# Stepwise changes to a nanobody against a Rieske domain-containing protein

The target is a Rieske domain-containing protein from Gammaproteobacteria.

Target sequence: MAEFVKVCALSDLVADAGVAALINNQQVALFYIAKQVYAVGNLDPIRESNVMSRGMTGDAQGQLYVASPLHKERYSLISGECLDKPGYHLPVYASKIEAEQVWVAV

Starting nanobody (VHH): QLQLVESGGGLVQAGGSLRLSCTASGSVYNMGWFRQGPGKEREFVAYILFGNDNTYYADSVKGRFTISRDNAKNTLYLQMNSLKSEDTAVYYCAAPGPSNPYRLVWGKGTRVTVSS

Here is the predicted structure of the unmutated complex.
Amino acid sequence: MAEFVKVCALSDLVADAGVAALINNQQVALFYIAKQVYAVGNLDPIRESNVMSRGMTGDAQGQLYVASPLHKERYSLISGECLDKPGYHLPVYASKIEAEQVWVAV
Amino acid sequence: QLQLVESGGGLVQAGGSLRLSCTASGSVYNMGWFRQGPGKEREFVAYILFGNDNTYYADSVKGRFTISRDNAKNTLYLQMNSLKSEDTAVYYCAAPGPSNPYRLVWGKGTRVTVSS
């Protein structure tokens, strides 16, 4: 079972934007949306580049997503599934906010 | 090698209930349910993150379906209530692979048919 690791202060995140972090040797993109933190892999698996923290977020019919800045493929921030290209996926990690700190389990 | 095995599918009348199970052969840190209806693309149904047990649902099933897990049995469940004909599909469980979390491992699926 992965353990939660303290990553940063909540104030280090910007609402509706991504921040990249290195956690247990994994690049993770963190998104702070509607007072919740979402953590996904930072590697865009289609383009093989660590760019997902720079992606734009949005909502498609109740699925919160991040779009890769390279070619706009959208990945669910919940399931990690690519909405535009079946078979591609980001890992999704558990996160929490406690005492104004962001914790992620990788 | 991680294997996922679904069970519990079948024929049920509209308005009825059904419970699906998915047993994982190894350690997983999150799991979800997807489905593919006749002539449709596979779609997300529900997901659970094992680290905090947060659950997420597609709008089409919210309030009717409940995802849960039994950690001791390494088993994921989907309780489906108030079933509609639109819920007819093959249901798959999926989890990120242990060696490559960017690749999902899929079960073979279990068929659910909702009759009117």

Nothing here has been measured: all structures and all effects on binding are computed predictions.

## 1. F50Y

The first change, F50Y (residues are numbered sequentially along each chain), underperforms the starting design in silico. Binder Phe50 has no persistent contact with the target, and tyrosine adds only a hydroxyl, yet the variant cannot be placed reliably. The contacts do not explain this, and the starting design remains the baseline.

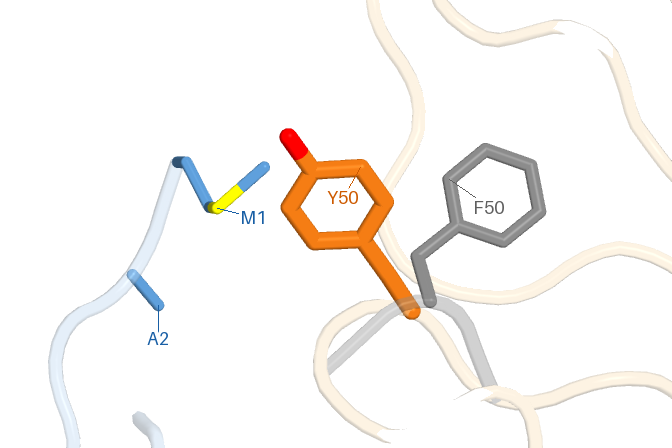
F50Y is overlaid on the earlier pose near target Met1 and Ala2, with the old side chain gray, the new one orange and target residues blue. These views use one predicted model apiece and draw its polar contacts as dashes; the discussion ignores those that don't recur across predictions.

## 2. Y47F, P101Q and L104E

With Y47F, P101Q and L104E together, predicted binding is reduced. In the baseline, binder Tyr47 rests on target Ile78 and Ser79, and binder Leu104 on target His89. The binder's Pro101 lies against target Pro91 and hydrogen-bonds through its backbone to target His89. Replacing proline may loosen the CDR3 loop, but the variant has no dependable binding mode, and no single change can be blamed.

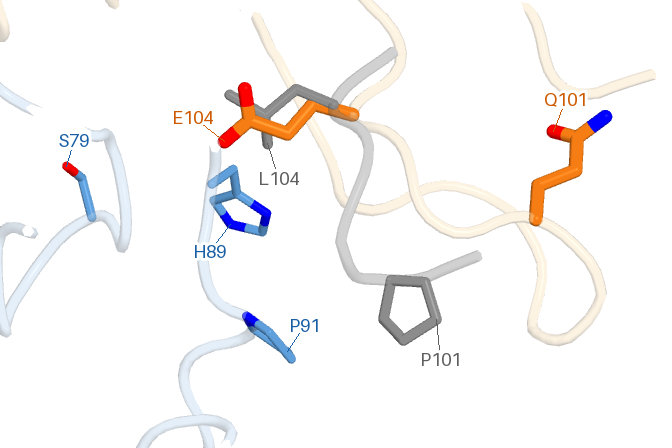
L104E and P101Q are superimposed on the earlier pose beside target Ser79, His89 and Pro91.

## 3. N30D, Y47N and L49W

The combination of N30D, Y47N and L49W comes out behind in the prediction. Binder Asn30 originally hydrogen-bonds to the backbone of target Val92, while binder Leu49 fits against target Val92 and Ala94. Aspartate lacks asparagine's hydrogen-bond donor, tryptophan may crowd this patch, and position 47 loses its ring. Any of these could matter, and the new pose is too uncertain to separate them.

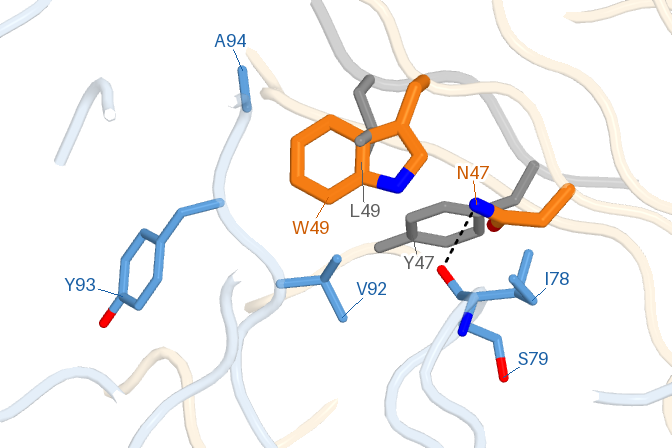
L49W and Y47N appear with target Ile78, Ser79, Val92, Tyr93 and Ala94.

## 4. Y47H

Y47H leaves predicted binding essentially unchanged. Where the binder's tyrosine sits against target Ile78 and Ser79, the smaller histidine only grazes them. Close packing here therefore seems dispensable, at least while an aromatic ring remains. The baseline keeps Tyr47.

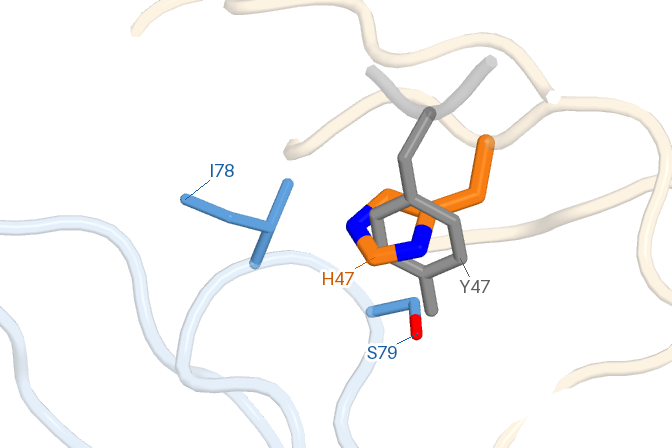
Y47H is shown beside target Ile78 and Ser79.

## 5. L104T

L104T finishes about level with the baseline in the prediction. Leucine's packing against target His89 gives way to hydrogen bonds from threonine to target Glu81 and His89, plus a backbone-to-backbone bond with target Gly87. Nearby, binder Pro101 loses its bond to target His89, and binder Tyr102 exchanges its bond to target Leu43 for a backbone pairing with that histidine. Gains and losses plausibly cancel, and the change is not adopted.

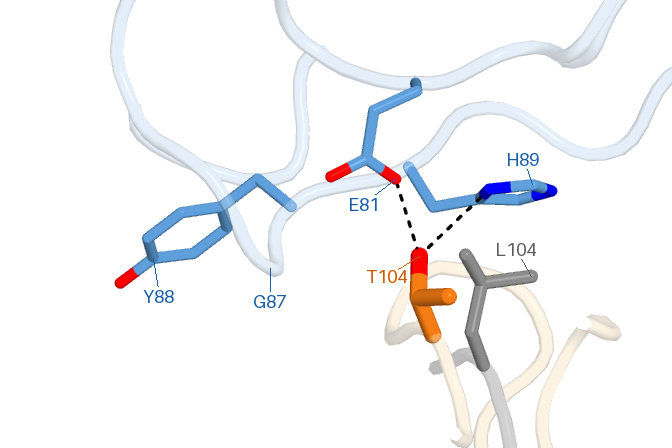
L104T is drawn with target Glu81, Gly87, Tyr88 and His89.

## 6. Y47R, Y56H and Y102F

Together, Y47R, Y56H and Y102F are predicted to destabilize the complex. Binder Tyr47 and Tyr56 both cover target Ile78 in the baseline. Binder Tyr102 nestles among target Leu43, Pro45, Leu90 and Pro91, hydrogen-bonding to the backbone of Leu43. Phenylalanine lacks the hydroxyl, and the other replacements bring more polar groups toward an isoleucine. The variant finds no convincing pose, and the individual effects remain unresolved.

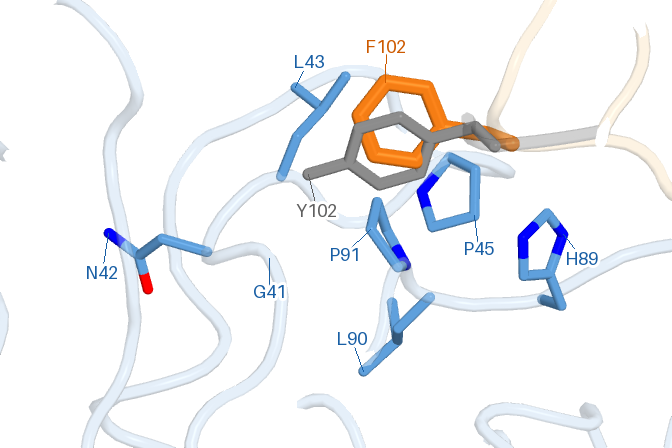
Y102F is shown among target residues including Leu43, Pro45, Leu90 and Pro91.

## 7. N30L, Y47S and L49M

A variant carrying N30L, Y47S and L49M is inferior by the score. A leucine side chain cannot hydrogen-bond to target Val92, serine offers little surface to target Ile78 and Ser79, and methionine alters the shape facing target Val92 and Ala94. These are only candidate causes, since the variant's placement is unreliable.

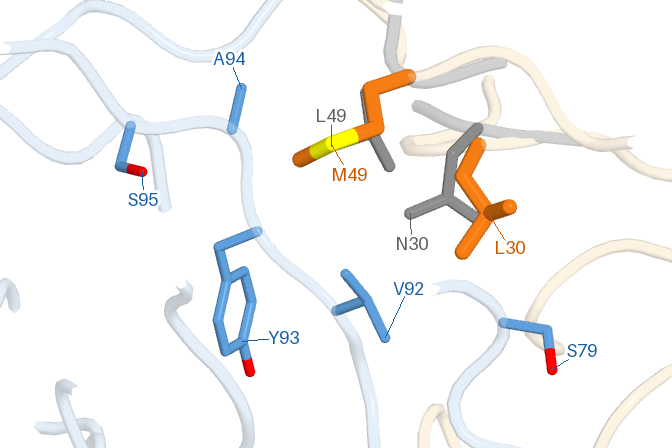
L49M and N30L are laid onto the earlier pose near target Ser79 and Val92 through Ser95.

## 8. Y47N, L49Q and Y102L

Y47N, L49Q and Y102L jointly underperform in silico. Polar amides replace side chains that lie on target Ile78 and Val92, and the ring between target Pro45 and Pro91 disappears. Loss of nonpolar contact across the interface is a reasonable interpretation, although no trustworthy pose is available to support it. The baseline is still the starting design.

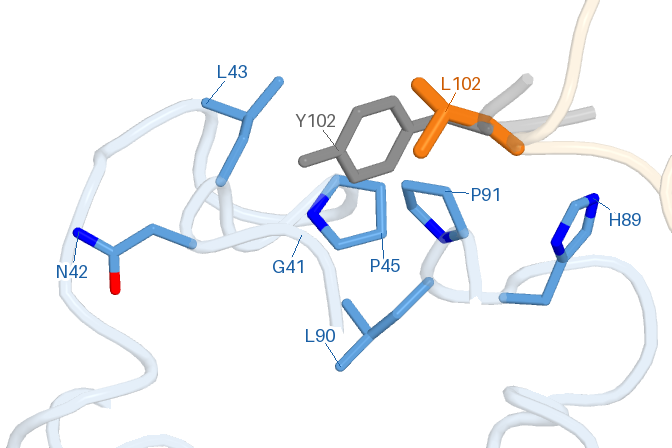
Y102L appears with target residues including Leu43, Pro45, Leu90 and Pro91.

## 9. G51A, R103K and L104M

The combination of G51A, R103K and L104M comes out ahead in the prediction. Binder Gly51 merely brushes target Phe4 and Ala94, whereas alanine settles against Phe4, as binder Asn52 now does too. Position 103 trades a marginal contact with target His89 for one with target Gly87, and binder Met104 maintains the packing on that histidine. A methyl group suits an aromatic neighbour, but this step does not isolate its contribution. All three changes enter the baseline.

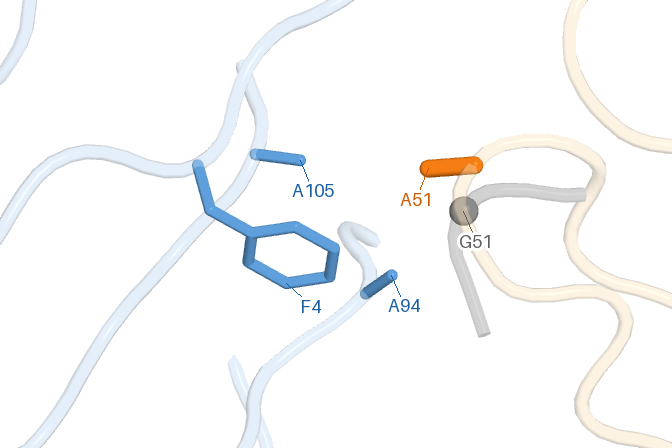
G51A is shown with target Phe4, Ala94 and Ala105.

## 10. Y29Q

Y29Q is predicted to stabilize the complex. Binder Tyr29 only skims target Pro91 and Val92, while glutamine hydrogen-bonds to the backbone of target Ala2. A flexible amide may suit the target's N-terminus better than a ring with little to rest on. The change is carried forward.

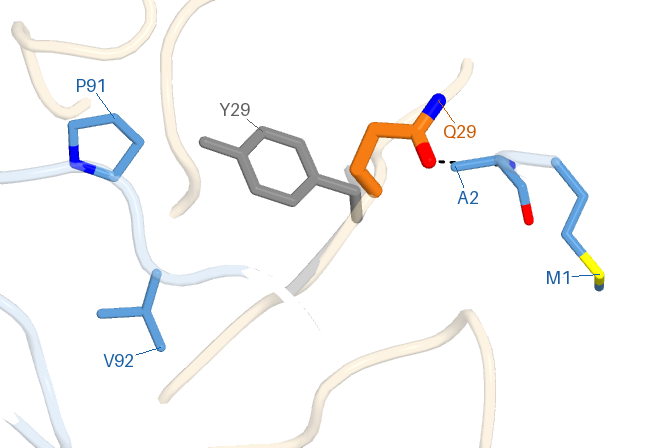
Y29Q is drawn near target Met1, Ala2, Pro91 and Val92.

## 11. Y102D

Y102D falls far behind the baseline in the prediction. Binder Tyr102 at this stage contacts target Gly41, Leu43, Pro45, Leu90 and Pro91, and hydrogen-bonds to the backbones of target Asn42 and Leu43. With aspartate, no credible binding mode emerges. A short, charged side chain probably cannot fill this largely nonpolar site and would be costly to strip of water.

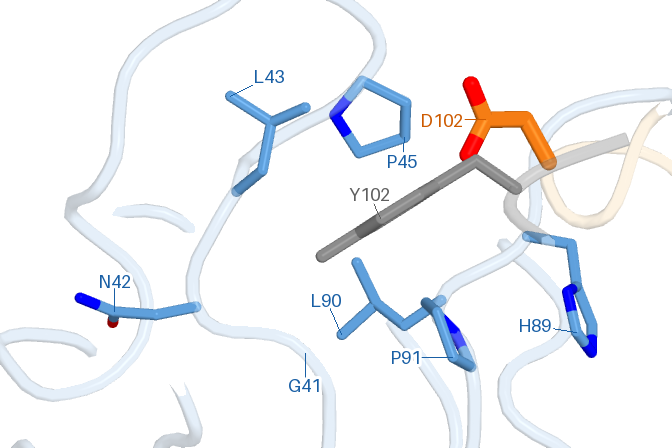
Y102D is shown with target Gly41 through Leu43, Pro45 and His89 through Pro91.

## 12. M31A

With M31A, predicted binding is improved. Neither methionine nor alanine at this binder position touches the target consistently, so direct contacts offer no explanation. The smaller residue might allow the adjoining loop, including binder Asn30, to settle differently. Ala31 joins the baseline.

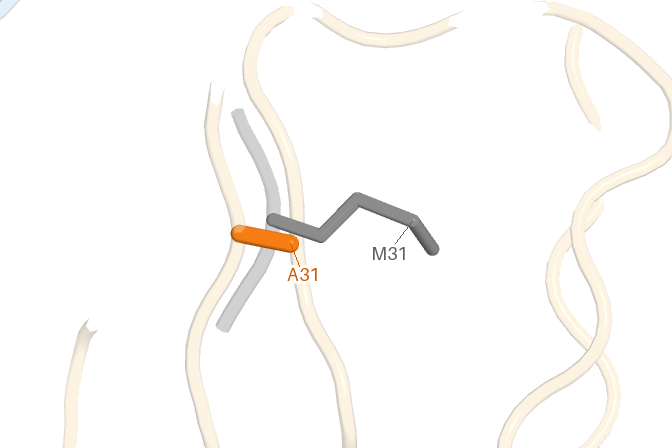
M31A is shown with no target residue close enough to draw.

## 13. G97S

G97S outperforms the baseline in silico and is retained. This binder position also lacks a lasting target contact before or after the change. Serine permits fewer backbone conformations than glycine and could steady CDR3, which carries Tyr102, but that is conjecture.

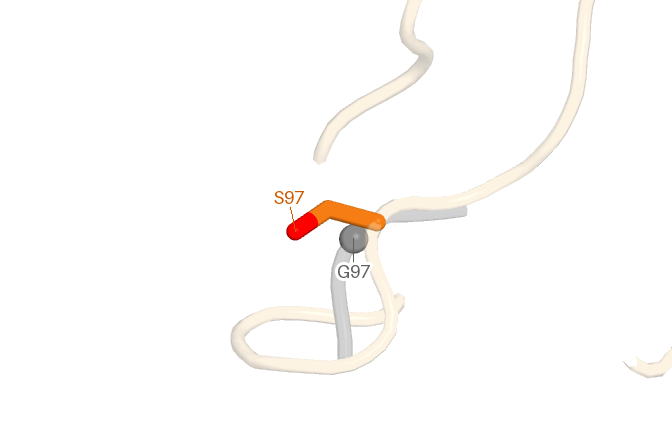
G97S appears without target residues, none being near enough to include.

## 14. Y102V

Y102V sharply reduces predicted binding. Valine keeps only the contact with target Pro91, giving up target Leu43, Pro45 and Leu90 along with the backbone hydrogen bond. Binder Phe34 also parts from target Ser79. Read alongside Y102D, this suggests that nonpolar character alone is insufficient: the site seems to need tyrosine's reach and broad ring, and perhaps its hydroxyl.

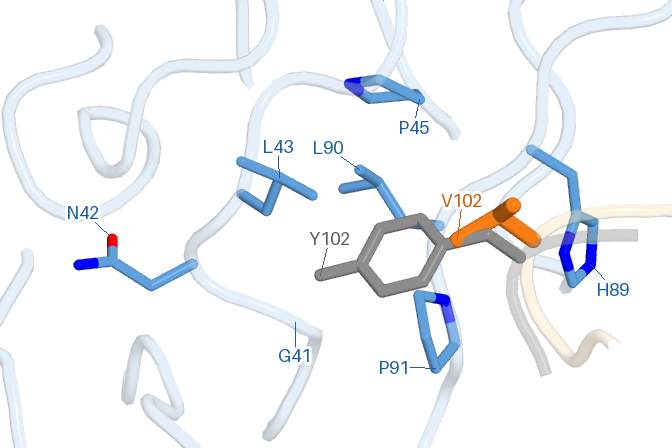
Y102V is drawn among target residues including Leu43, Pro45, Leu90 and Pro91.

## 15. N30L

On its own, N30L is markedly inferior by the score. The hydrogen bond to the backbone of target Val92 disappears, and leucine scarcely reaches that residue. Elsewhere, binder Phe44 shifts from target Gln63 to Ser79, binder Tyr47 leaves target Ile78, and binder Pro96 leaves target His89. Since leucine and asparagine are similar in size, the amide probably matters, perhaps by holding the wider interface in register.

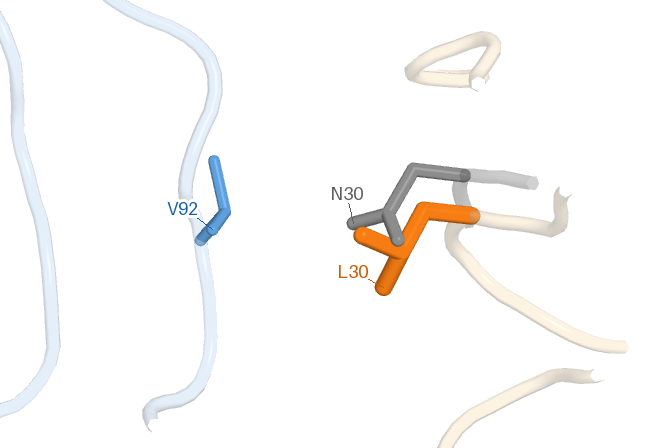
N30L is shown next to target Val92.

## 16. Y56D, Y102N and M104Q

Y56D, Y102N and M104Q together are predicted to destabilize the complex severely. Binder Asp56 and Gln104 still meet target Ile78 and His89, respectively. Binder Asn102 retains contact with target Pro45 and forms hydrogen bonds with the backbone of target His89, but loses target Leu43, Leu90 and Pro91. Binder Asn52 also loses its bond to target Ser95. The new polar contacts apparently cannot replace what is lost, although any of the changes may contribute.

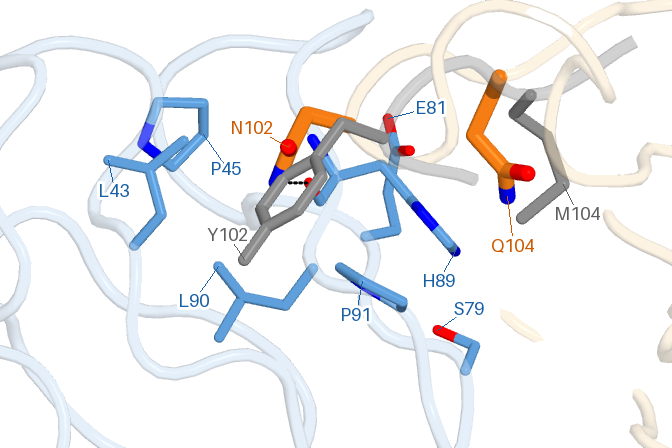
Y102N and M104Q appear with target residues including Leu43, Pro45, His89 and Pro91.

## 17. F50Y

Applied to the current baseline, F50Y leaves predicted binding about the same and is not kept. Binder Phe50 now leans on target Met1, which tyrosine touches only lightly, so this contact seems to contribute little. The contrast with step 1 suggests that a change's effect depends on the surrounding sequence.

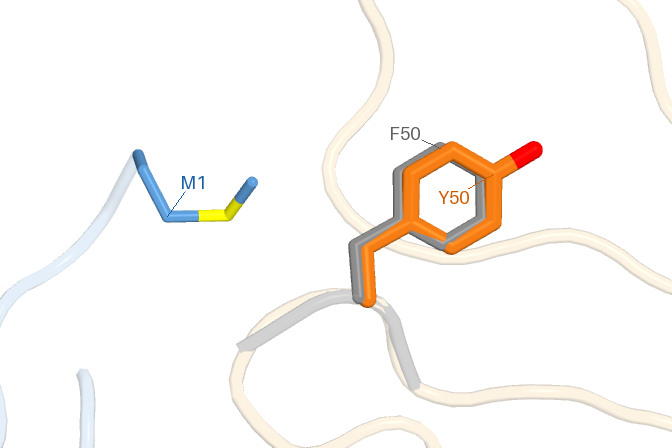
F50Y is shown beside target Met1.

## 18. M104L

M104L, which restores the starting residue, underperforms in silico. Both side chains lie against target His89, so the contacts do not distinguish them, though the longer, unbranched methionine may adapt better to the ring. This reversal suggests that Met104 contributes to the gain in step 9, and it stays in the baseline.

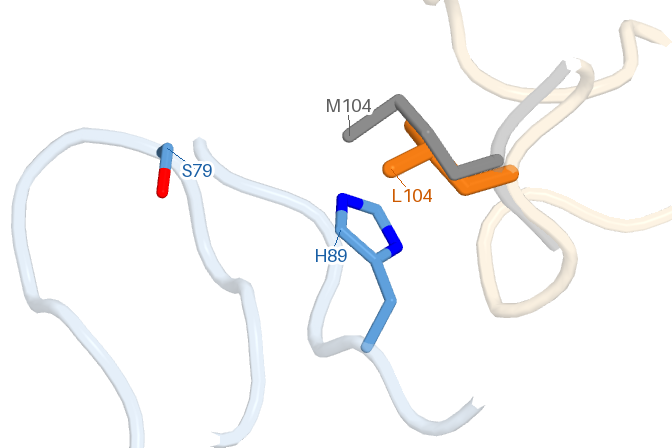
M104L is drawn with target Ser79 and His89.

## 19. Y56Q

Y56Q comes out behind in the prediction. Glutamine still contacts target Ile78, but binder Tyr47 no longer does. The salt bridge from binder Arg42 to target Glu81 is lost, as is the bond from binder Asn52 to target Ser95. Binder Gln29 regains its bond to target Ala2, absent from the current baseline, without offsetting these losses. The tyrosine ring may cover the isoleucine better and help position neighbouring contacts.

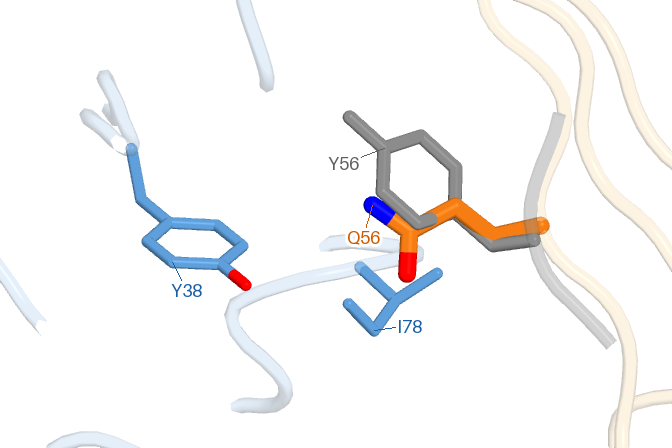
Y56Q is shown with target Tyr38 and Ile78.

## The resulting design

The best design is the one reached in step 13, carrying Y29Q, M31A, G51A, G97S, R103K and L104M. It far outperforms the starting nanobody in silico, and its interface is predicted with confidence.

Final sequence: QLQLVESGGGLVQAGGSLRLSCTASGSVQNAGWFRQGPGKEREFVAYILFANDNTYYADSVKGRFTISRDNAKNTLYLQMNSLKSEDTAVYYCAAPSPSNPYKMVWGKGTRVTVSS

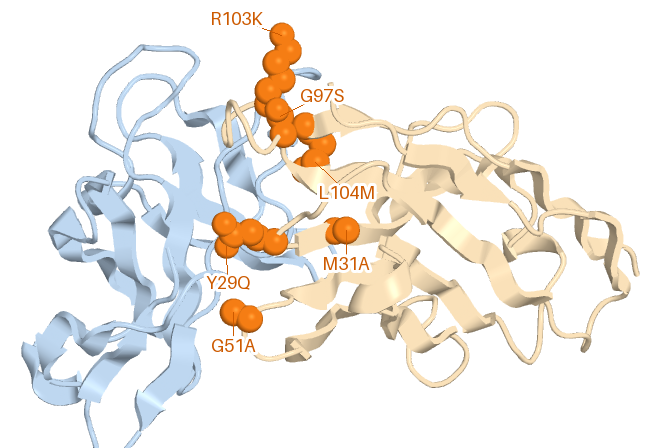
The whole final complex is shown with the target pale blue, the binder pale orange and side chains that differ from the start as orange spheres.

## What the target asks of a binder

The predictions most strongly favor two binder residues present from the start. Tyr102 supplies a large ring to the site formed by target Leu43, Pro45, Leu90 and Pro91, and Asn30 supplies a compact amide to the backbone of target Val92. Every single replacement tried at either position carries a large predicted cost.

Around these anchors, the predictions favor tyrosine at binder position 56 against target Ile78 and methionine at 104 against target His89. They also prefer glutamine at 29, although its hydrogen bond does not persist, and alanine at 31 and serine at 97, which presumably act indirectly. Binder Leu49 on target Val92 and Ala94, and binder Ala51 on target Phe4, provide nonpolar contacts that are not tested in isolation. Binder Arg42 and Asn52 add polar links to target Glu81 and Ser95, but are never varied.

There is some latitude for histidine at binder position 47, threonine in place of leucine at 104 and, depending on context, tyrosine at 50. The predictions argue against short side chains at 102, leucine at 30, glutamine at 56, and replacing several of the main contact residues at once.